# Editing a nanobody against an HMA domain-containing protein

Target, an HMA domain-containing protein from Dipteronia sinensis: MEQQMVIKVPMSGEKNRTKVLTIVAKTHGVTSVAIKGPDGDRVVVTGNRVDSAELTRSLRKKIGDATIVSMQSLNEST

Starting nanobody (VHH): QVQLQESGGGLVQAGGSLRLSCAASGRTSSIFLMGWFRQAPGTEREFVAAILVADGEPYYADSVKGRFTISIDKAKNTVYLQMNSLKPEDTAVYYCAALLQLSEYIFRLYWGQGTQVTVSS

Predicted complex (target, then binder):
């Protein structure tokens, strides 16, 4: 079962955006990533069996404040 | 959107070296990040190394720092993993992965088929 989570995380500047994308891409189970929000400070992570707590801890450790805004299960037909 | 083809795996004695290659084809201009994961039997796939396509900045897992070097040939859309000082615990199927920027805001991971690396003691 695939899931989608939205994490609010500071992505000011190209370096922080790149760090967030790299951290998410390194995380087990991730299939796709989207950058959203009016300030570009939300990352939407889609994946299978992604450990959201561990991902959030990694983001907090290397970037800054990271907060799960929402999580939901998806019905994927791929 | 991309096809990834790994090569360079094989059998090597502990302390030896191997160089893996991953050639990308398809929508290669969209590739944001390329890298390697590995999976030993009975374990989860784990991150090994990645490189940013734009500036060549590398990232490594702690377990491989100082032993592995990732590099990229942008003209050939090919990433290389130079593996030195190999240990039996490096034995795994190594998968190439690419994070593609599909739009201004949307990124997706694509995977190769994997290449076996076996390190004998």
């Amino acid at each position: 079962m695939e899931q989608q989570m939205v994490i609010k995380v500071p992505m000011s500047g190209e370096k922080n955006r790149t760090k967030v994308l790299t951290i998410v891409a390194k995380t087990h189970g991730v299939t796709s990533v989207a950058i959203k929000g009016p300030d570009g400070d939300r990352v939407v992570v889609t994946g299978n069996r992604v450990d959201s707590a561990e991902l959030t801890r990694s983001l907090r450790k290397k970037i800054g404040d990271a907060t799960i805004v929402s999580m939901q299960s998806l019905n994927e037909s791929t | 959107q991309v096809q990834l083809q790994e090569s360079g795996g094989g059998l090597v004695q502990a302390g030896g070296s191997l160089r893996l290659s991953c050639a990308a084809s398809g929508r290669t201009s969209s590739i944001f990040l390329m890298g390697w994961f590995r999976q030993a039997p009975g374990t989860e796939r784990e991150f090994v190394a990645a490189i940013l396509v734009a500036d060549g900045e590398p990232y490594y897992a702690d377990s491989v720092k100082g032993r592995f070097t990732i590099s990229i040939d942008k003209a050939k859309n090919t990433v290389y993993l130079q593996m030195n000082s190999l240990k039996p615990e490096d034995t795994a199927v190594y998968y190439c992965a690419a994070l593609l920027q599909l739009s201004e805001y949307i990124f997706r991971l694509y995977w190769g088929q994997g290449t076996q690396v076996t390190v004998s003691s």

The site spans a target helix (R17 to K26), a loop (H28, V30) and a strand (T31 to I35). Numbering is sequential along each chain, not by an antibody scheme. All structures and outcomes here come from computation, not measurement.

Binder CDR3 runs along the strand, with Y105, F107 and L109 making backbone hydrogen bonds to target I35, V33 and T31 respectively. On the helix, binder F32 covers target T18 and L21, binder L52 meets target T18, and binder L33 and Y59 meet target T22. In the binder's framework, F37 and F47 rest against target K26, and E44 against target H28.

Every edit is to the binder, and each mutant is compared with the parent, the best design so far.

## F32M, E104T, Y105A and L109V

Together, F32M, E104T, Y105A and L109V are predicted to impair binding severely. No reliable binding pose emerges. Binder E104 has no stable contact to lose, but F32M removes a ring from the helix, and L109V shortens the side chain against target A25 and V30. Poorer packing is plausible, though no single edit can be blamed.

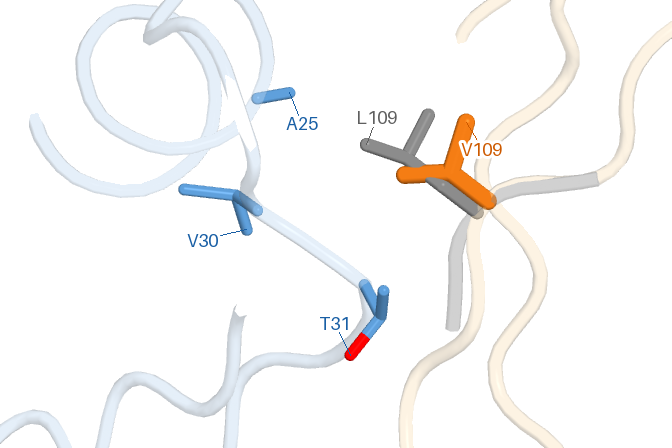
L109V overlaid on the parent's pose near target A25, V30 and T31, with the old side chain gray, the new one orange and the target blue. Throughout, dashed lines are the polar contacts of just the one model drawn; the text follows the consensus of the predictions, so the two can differ.

## Y105R and F107L

With Y105R and F107L, the modelled interface deteriorates sharply, and the binder cannot be placed with confidence. The parent's F107 lies against target L21 and V33, bridging helix and strand. Leucine stays hydrophobic but may lack the breadth for this, while arginine adds positive charge near target R17.

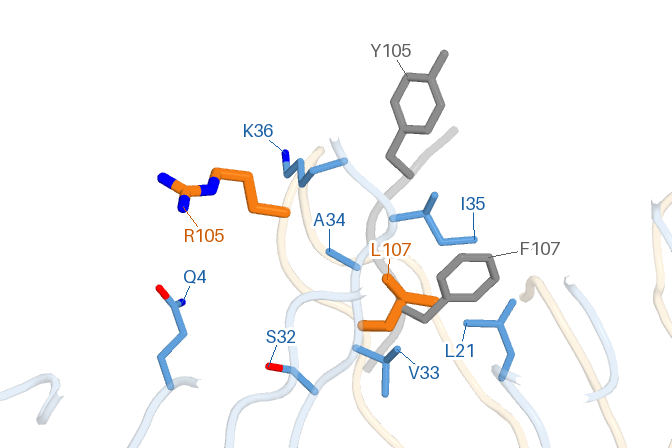
F107L and Y105R with target L21, V33, A34 and I35.

## L99Y and F107H

The L99Y and F107H mutant underperforms badly in silico and has no dependable pose. Binder L99 only grazes target L21 and A25, so tyrosine might crowd that space. Histidine keeps a ring at 107, but a smaller, more polar one that may suit target L21 and V33 poorly.

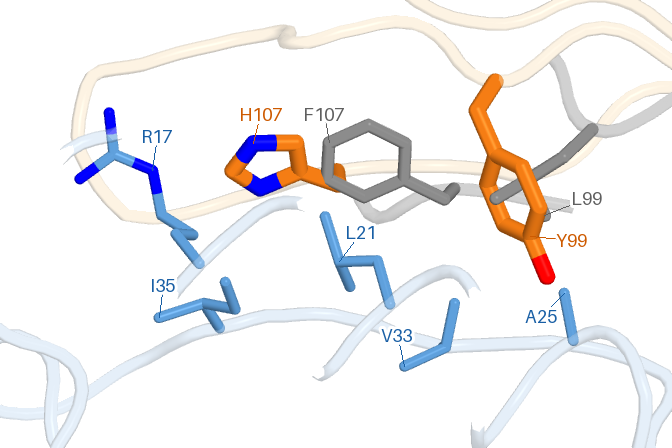
F107H and L99Y with target L21, A25 and V33.

## F32Y and F107Y

F32Y with F107Y is predicted to weaken binding. Each edit adds a hydroxyl. Binder Y32 trades packing on target T18 for a hydrogen bond to it and still touches target L21. Binder Y107 keeps the phenylalanine's contacts and also reaches target I35. These contacts do not explain the decline, although partly burying a hydroxyl can cost more than its hydrogen bond repays.

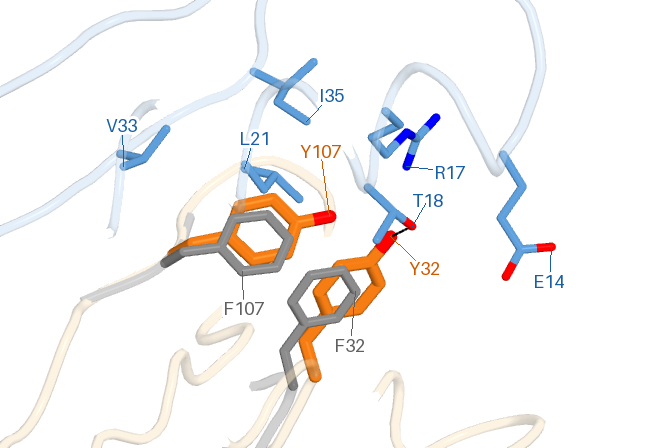
F107Y and F32Y with target T18, L21, V33 and I35.

## Y105G and L109W

The modelled interface improves with Y105G and L109W, and this mutant becomes the parent. Glycine keeps the hydrogen bond to target I35, which needs only the backbone. Tryptophan keeps the backbone bond to target T31, packs against target A25 and T31 rather than A25 and V30, and hydrogen-bonds to the A25 backbone, as its ring NH allows. The gain comes even though binder F37 leaves target K26 and binder F107 stops packing on target V33. Either edit could be responsible.

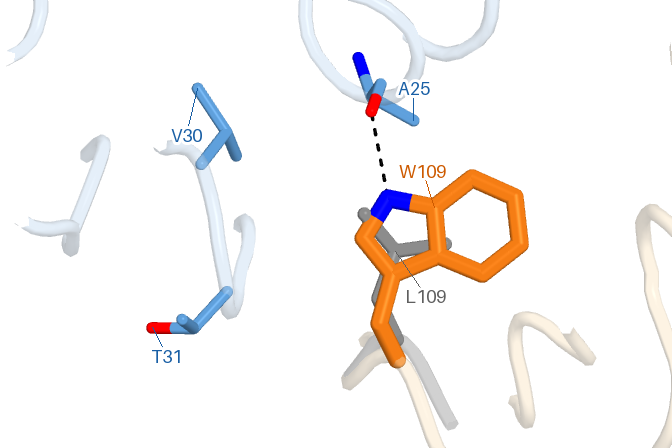
L109W with target A25, V30 and T31.

## F32K and I106P

F32K and I106P are predicted to be deleterious as a pair. Lysine gives up the ring's hold on target T18 and L21 for a faint contact with target E14. Proline packs on target S32, where isoleucine brushed V33 and A34. Meanwhile, the backbone bonds from binder G105 and W109 to the strand disappear. Proline's constrained backbone may disturb the pairing, on top of the lost helix packing.

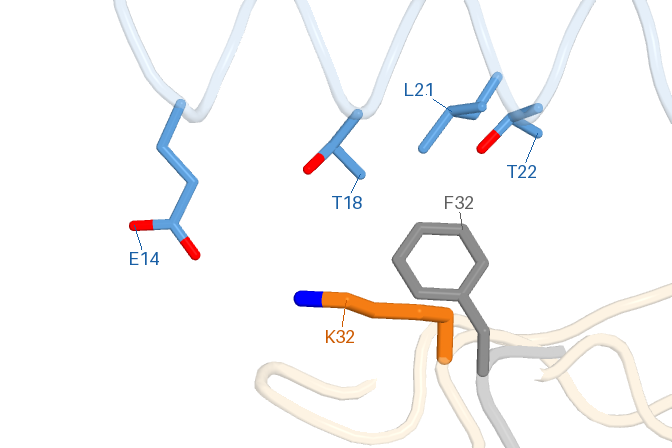
F32K with target E14, T18 and L21.

## L33I, L52F, R108K and W109L

Combining L33I, L52F, R108K and W109L is predicted to weaken binding greatly, and no clear pose remains. The edits alter the binder's contacts with target T22, T18, S32 and A25, in that order. Leucine at 109 gives up the bond to the A25 backbone, but the starting design holds a pose with it, so the other changes probably contribute.

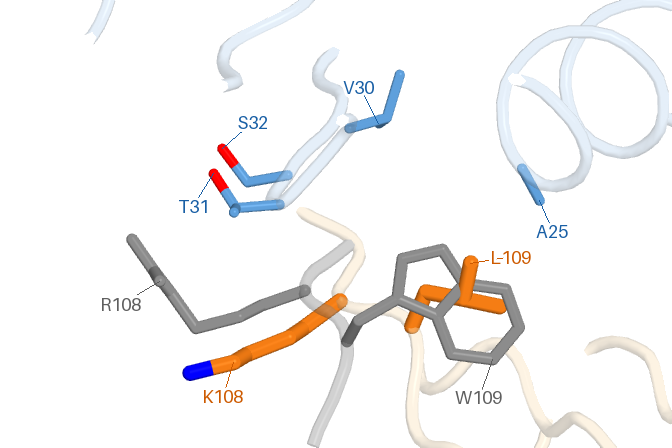
W109L and R108K with target A25, V30, T31 and S32.

## D55S, Q101E, I106V and F107Y

The mutant carrying D55S, Q101E, I106V and F107Y outperforms the parent in silico and replaces it. The contacts change too little to say why. Binder position 55 still has no stable contact, V106 skims target V33 and A34 as isoleucine did, and Y107 keeps target L21 and the backbone bond to target V33. Binder E101 now just reaches target R17, so charge attraction may help. F107Y has thus appeared in both a gain and a loss, with different partners.

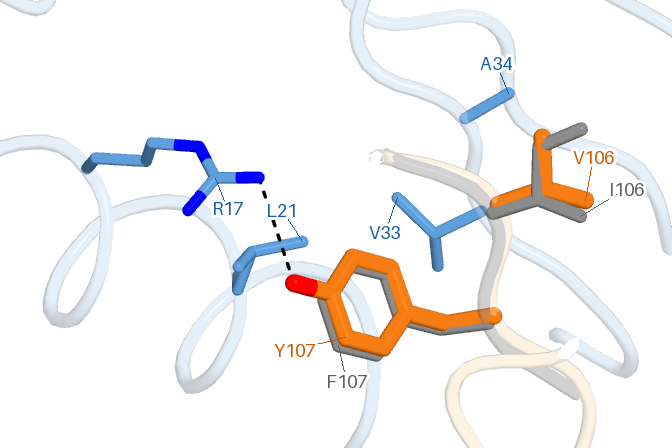
F107Y and I106V with target R17, L21, V33 and A34.

## F32N and R108Q

A large loss of binding is predicted for F32N with R108Q. Glutamine still packs on target S32, but the small, polar asparagine loses target T18 and hardly reaches L21. Elsewhere, binder E44 loses its hydrogen bond to target H28 and its salt bridge to target R49, and binder L99 leaves target A25. New packing of binder Y107 on target I35 and binder W109 on target V30 apparently cannot compensate.

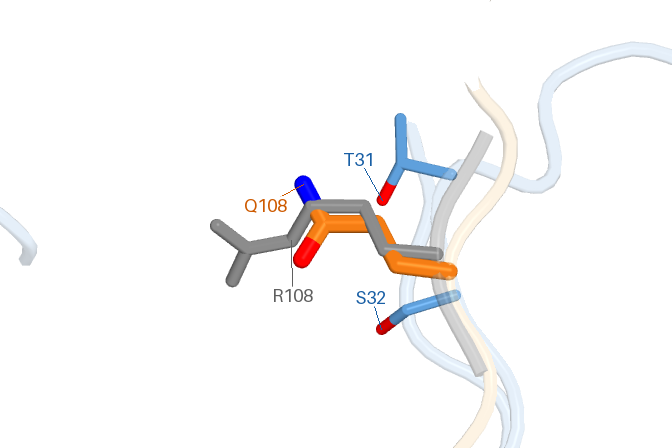
R108Q with target T31 and S32.

## F32G and Y59R

F32G and Y59R together make the modelled interface deteriorate drastically, with no trustworthy pose. Both remove rings from the helix face. Glycine leaves no side chain to cover target T18 and L21, and arginine puts a charge where tyrosine lay on target T22, possibly close enough to repel target K26.

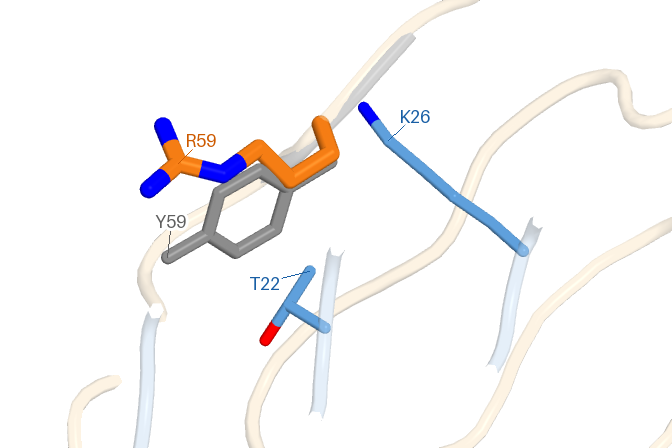
Y59R overlaid on the parent's pose near target T22 and K26.

## L33I and R108T

The pair L33I and R108T is predicted to be strongly deleterious, leaving the pose uncertain. In the parent, these positions touch target T22 and S32. Both replacements branch next to the backbone, which could spoil the fit, and threonine also gives up arginine's reach and charge.

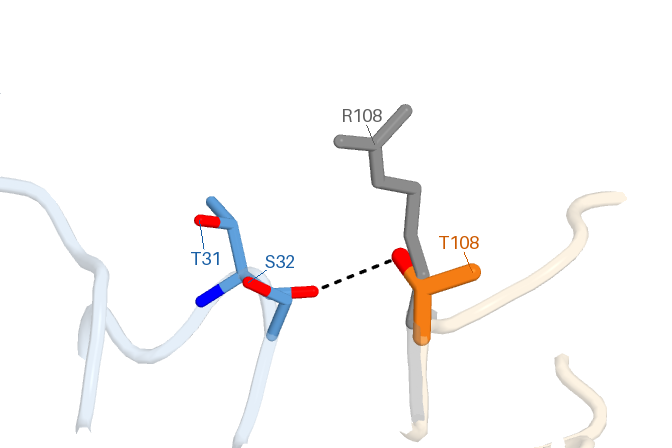
R108T with target T31 and S32.

## F32I, L33S, L99Q and G105Y

With F32I, L33S, L99Q and G105Y, the design underperforms by a wide margin in silico and finds no convincing pose. Serine and glutamine replace leucines that pack on target T22 and A25, and isoleucine replaces the ring over target T18 and L21. Since G105Y merely restores the starting residue, weaker hydrophobic cover of the helix seems the likelier cause.

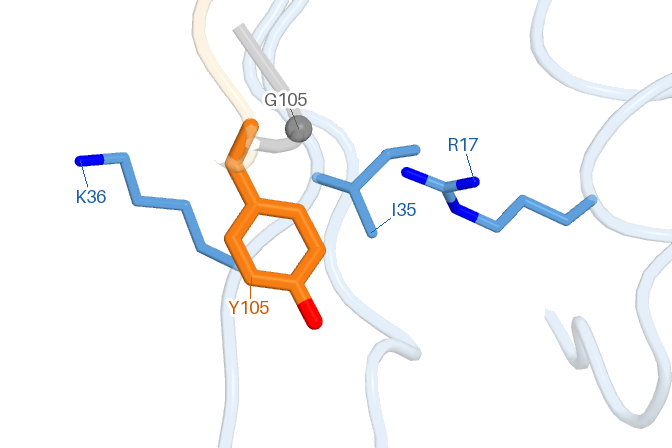
G105Y overlaid on the parent's pose near target R17, I35 and K36.

## Y107M and W109V

Y107M plus W109V is predicted to impair binding heavily, and the model settles on no firm pose. The parent's rings at these positions lie on target L21 and on target A25 and T31. Both replacements are hydrophobic, but methionine has no flat face, and valine may be too short to span helix and strand.

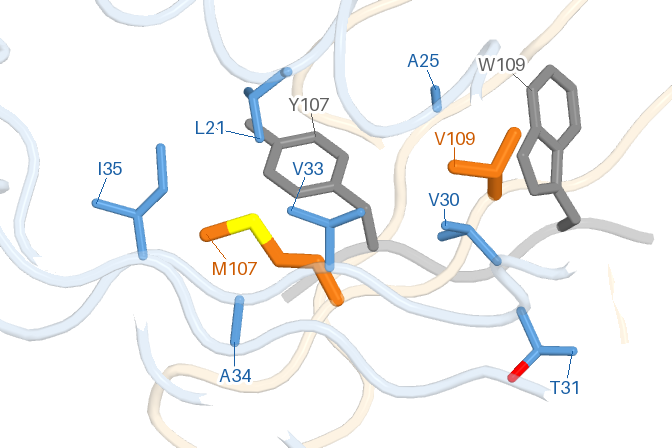
Y107M and W109V with target L21, A25, T31 and V33.

## V106L and W109M

V106L and W109M are predicted to strengthen binding, and both are carried forward. Leucine at 106 remains only lightly in touch with target V33 and A34. Methionine drops the bond to the target A25 backbone but keeps the packing on A25 and T31 and the backbone bond to T31. Binder F37 returns to target K26, while binder L99 and R108 stop packing on target A25 and S32. A slimmer side chain may let the framework settle closer, though the edits are not tested separately.

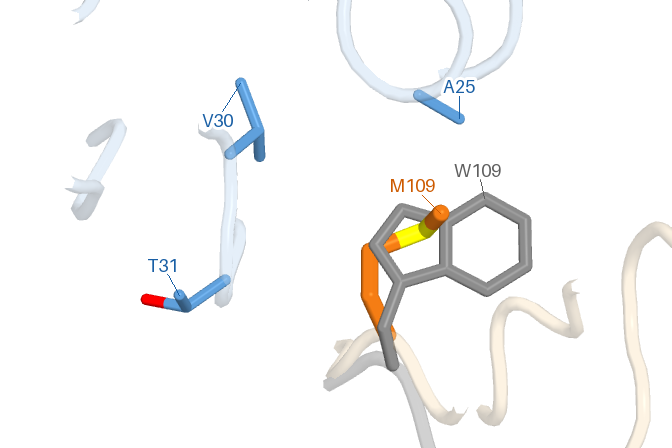
W109M with target A25, V30 and T31.

## G105D and Y107F

The combination of G105D and Y107F is predicted to be neutral, so the parent stays. In this parent, binder Y107 hydrogen-bonds to target R17 and packs on target L21 and V33. Phenylalanine loses the R17 bond and the V33 packing, while aspartate gains a salt bridge to R17 and packs on target I35. Both positions keep their backbone bonds. The gains and losses may simply cancel.

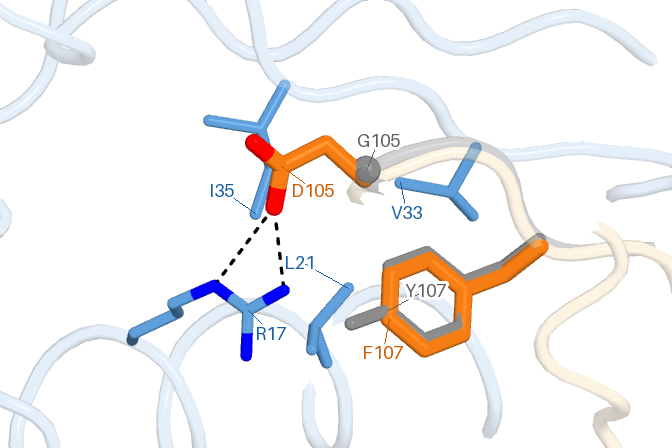
Y107F and G105D with target R17, L21, V33 and I35.

## L52M, G105N, Y107N and R108Y

L52M, G105N, Y107N and R108Y jointly cause a steep deterioration of the modelled interface, with no credible pose. Asparagine at 107 is a poor chemical match for target L21 and V33, making it a likely contributor. The other edits also alter binder positions beside target T18, I35 and S32, so the cause stays unresolved.

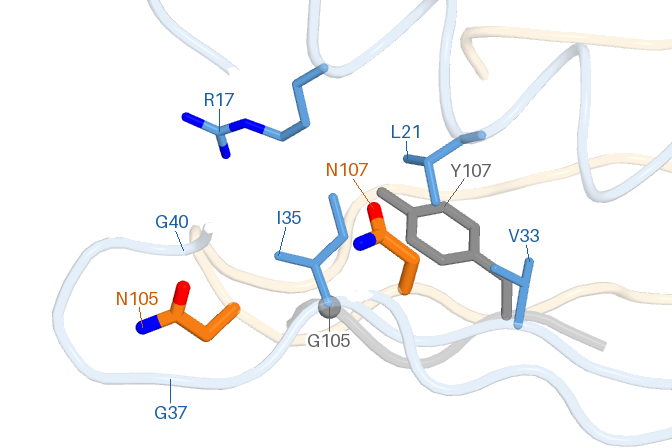
Y107N and G105N with target R17, L21, V33 and I35.

## The best design

The best design overall: QVQLQESGGGLVQAGGSLRLSCAASGRTSSIFLMGWFRQAPGTEREFVAAILVASGEPYYADSVKGRFTISIDKAKNTVYLQMNSLKPEDTAVYYCAALLELSEGLYRMYWGQGTQVTVSS

Relative to the start, it carries D55S, Q101E, Y105G, I106L, F107Y and L109M. It is predicted to bind far better, and its interface is modelled with confidence.

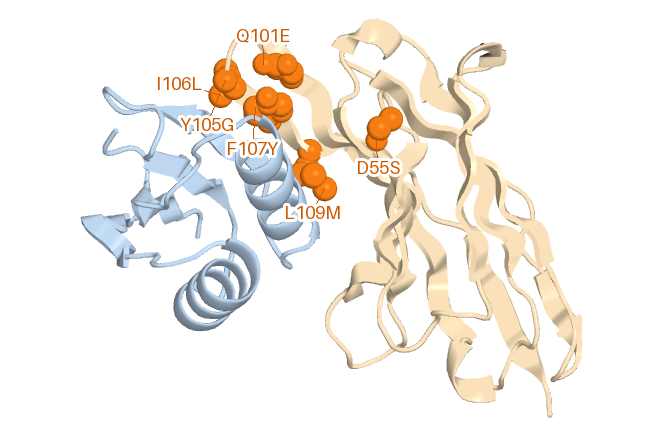
The whole final complex, with the target pale blue, the binder pale orange and side chains that differ from the start as orange spheres.

## What this target wants from a binder

The predictions favor a CDR3 whose positions 105, 107 and 109 pair through their backbones with target I35, V33 and T31. Position 105 accepts glycine, tyrosine or aspartate. Position 107 favors phenylalanine or tyrosine against target L21, and target R17 offers a polar partner for Y107 or D105. Position 109 suits a hydrophobic side chain long enough to reach target A25: methionine in the best design, leucine or tryptophan in earlier ones.

On the helix, the predictions favor keeping binder F32 over target T18 and L21, supported by binder L33, L52 and Y59, with framework F37 and F47 against target K26 and E44 beside target H28.

Every mutant that replaces binder F32, L33, L99 or R108 fares worse in silico, although R108 makes little contact in the best design. The predictions also disfavor proline at 106, valine at 109, and leucine, histidine, methionine or asparagine at 107. Because edits always come in groups, these cautions are patterns across mutants rather than effects established for single residues.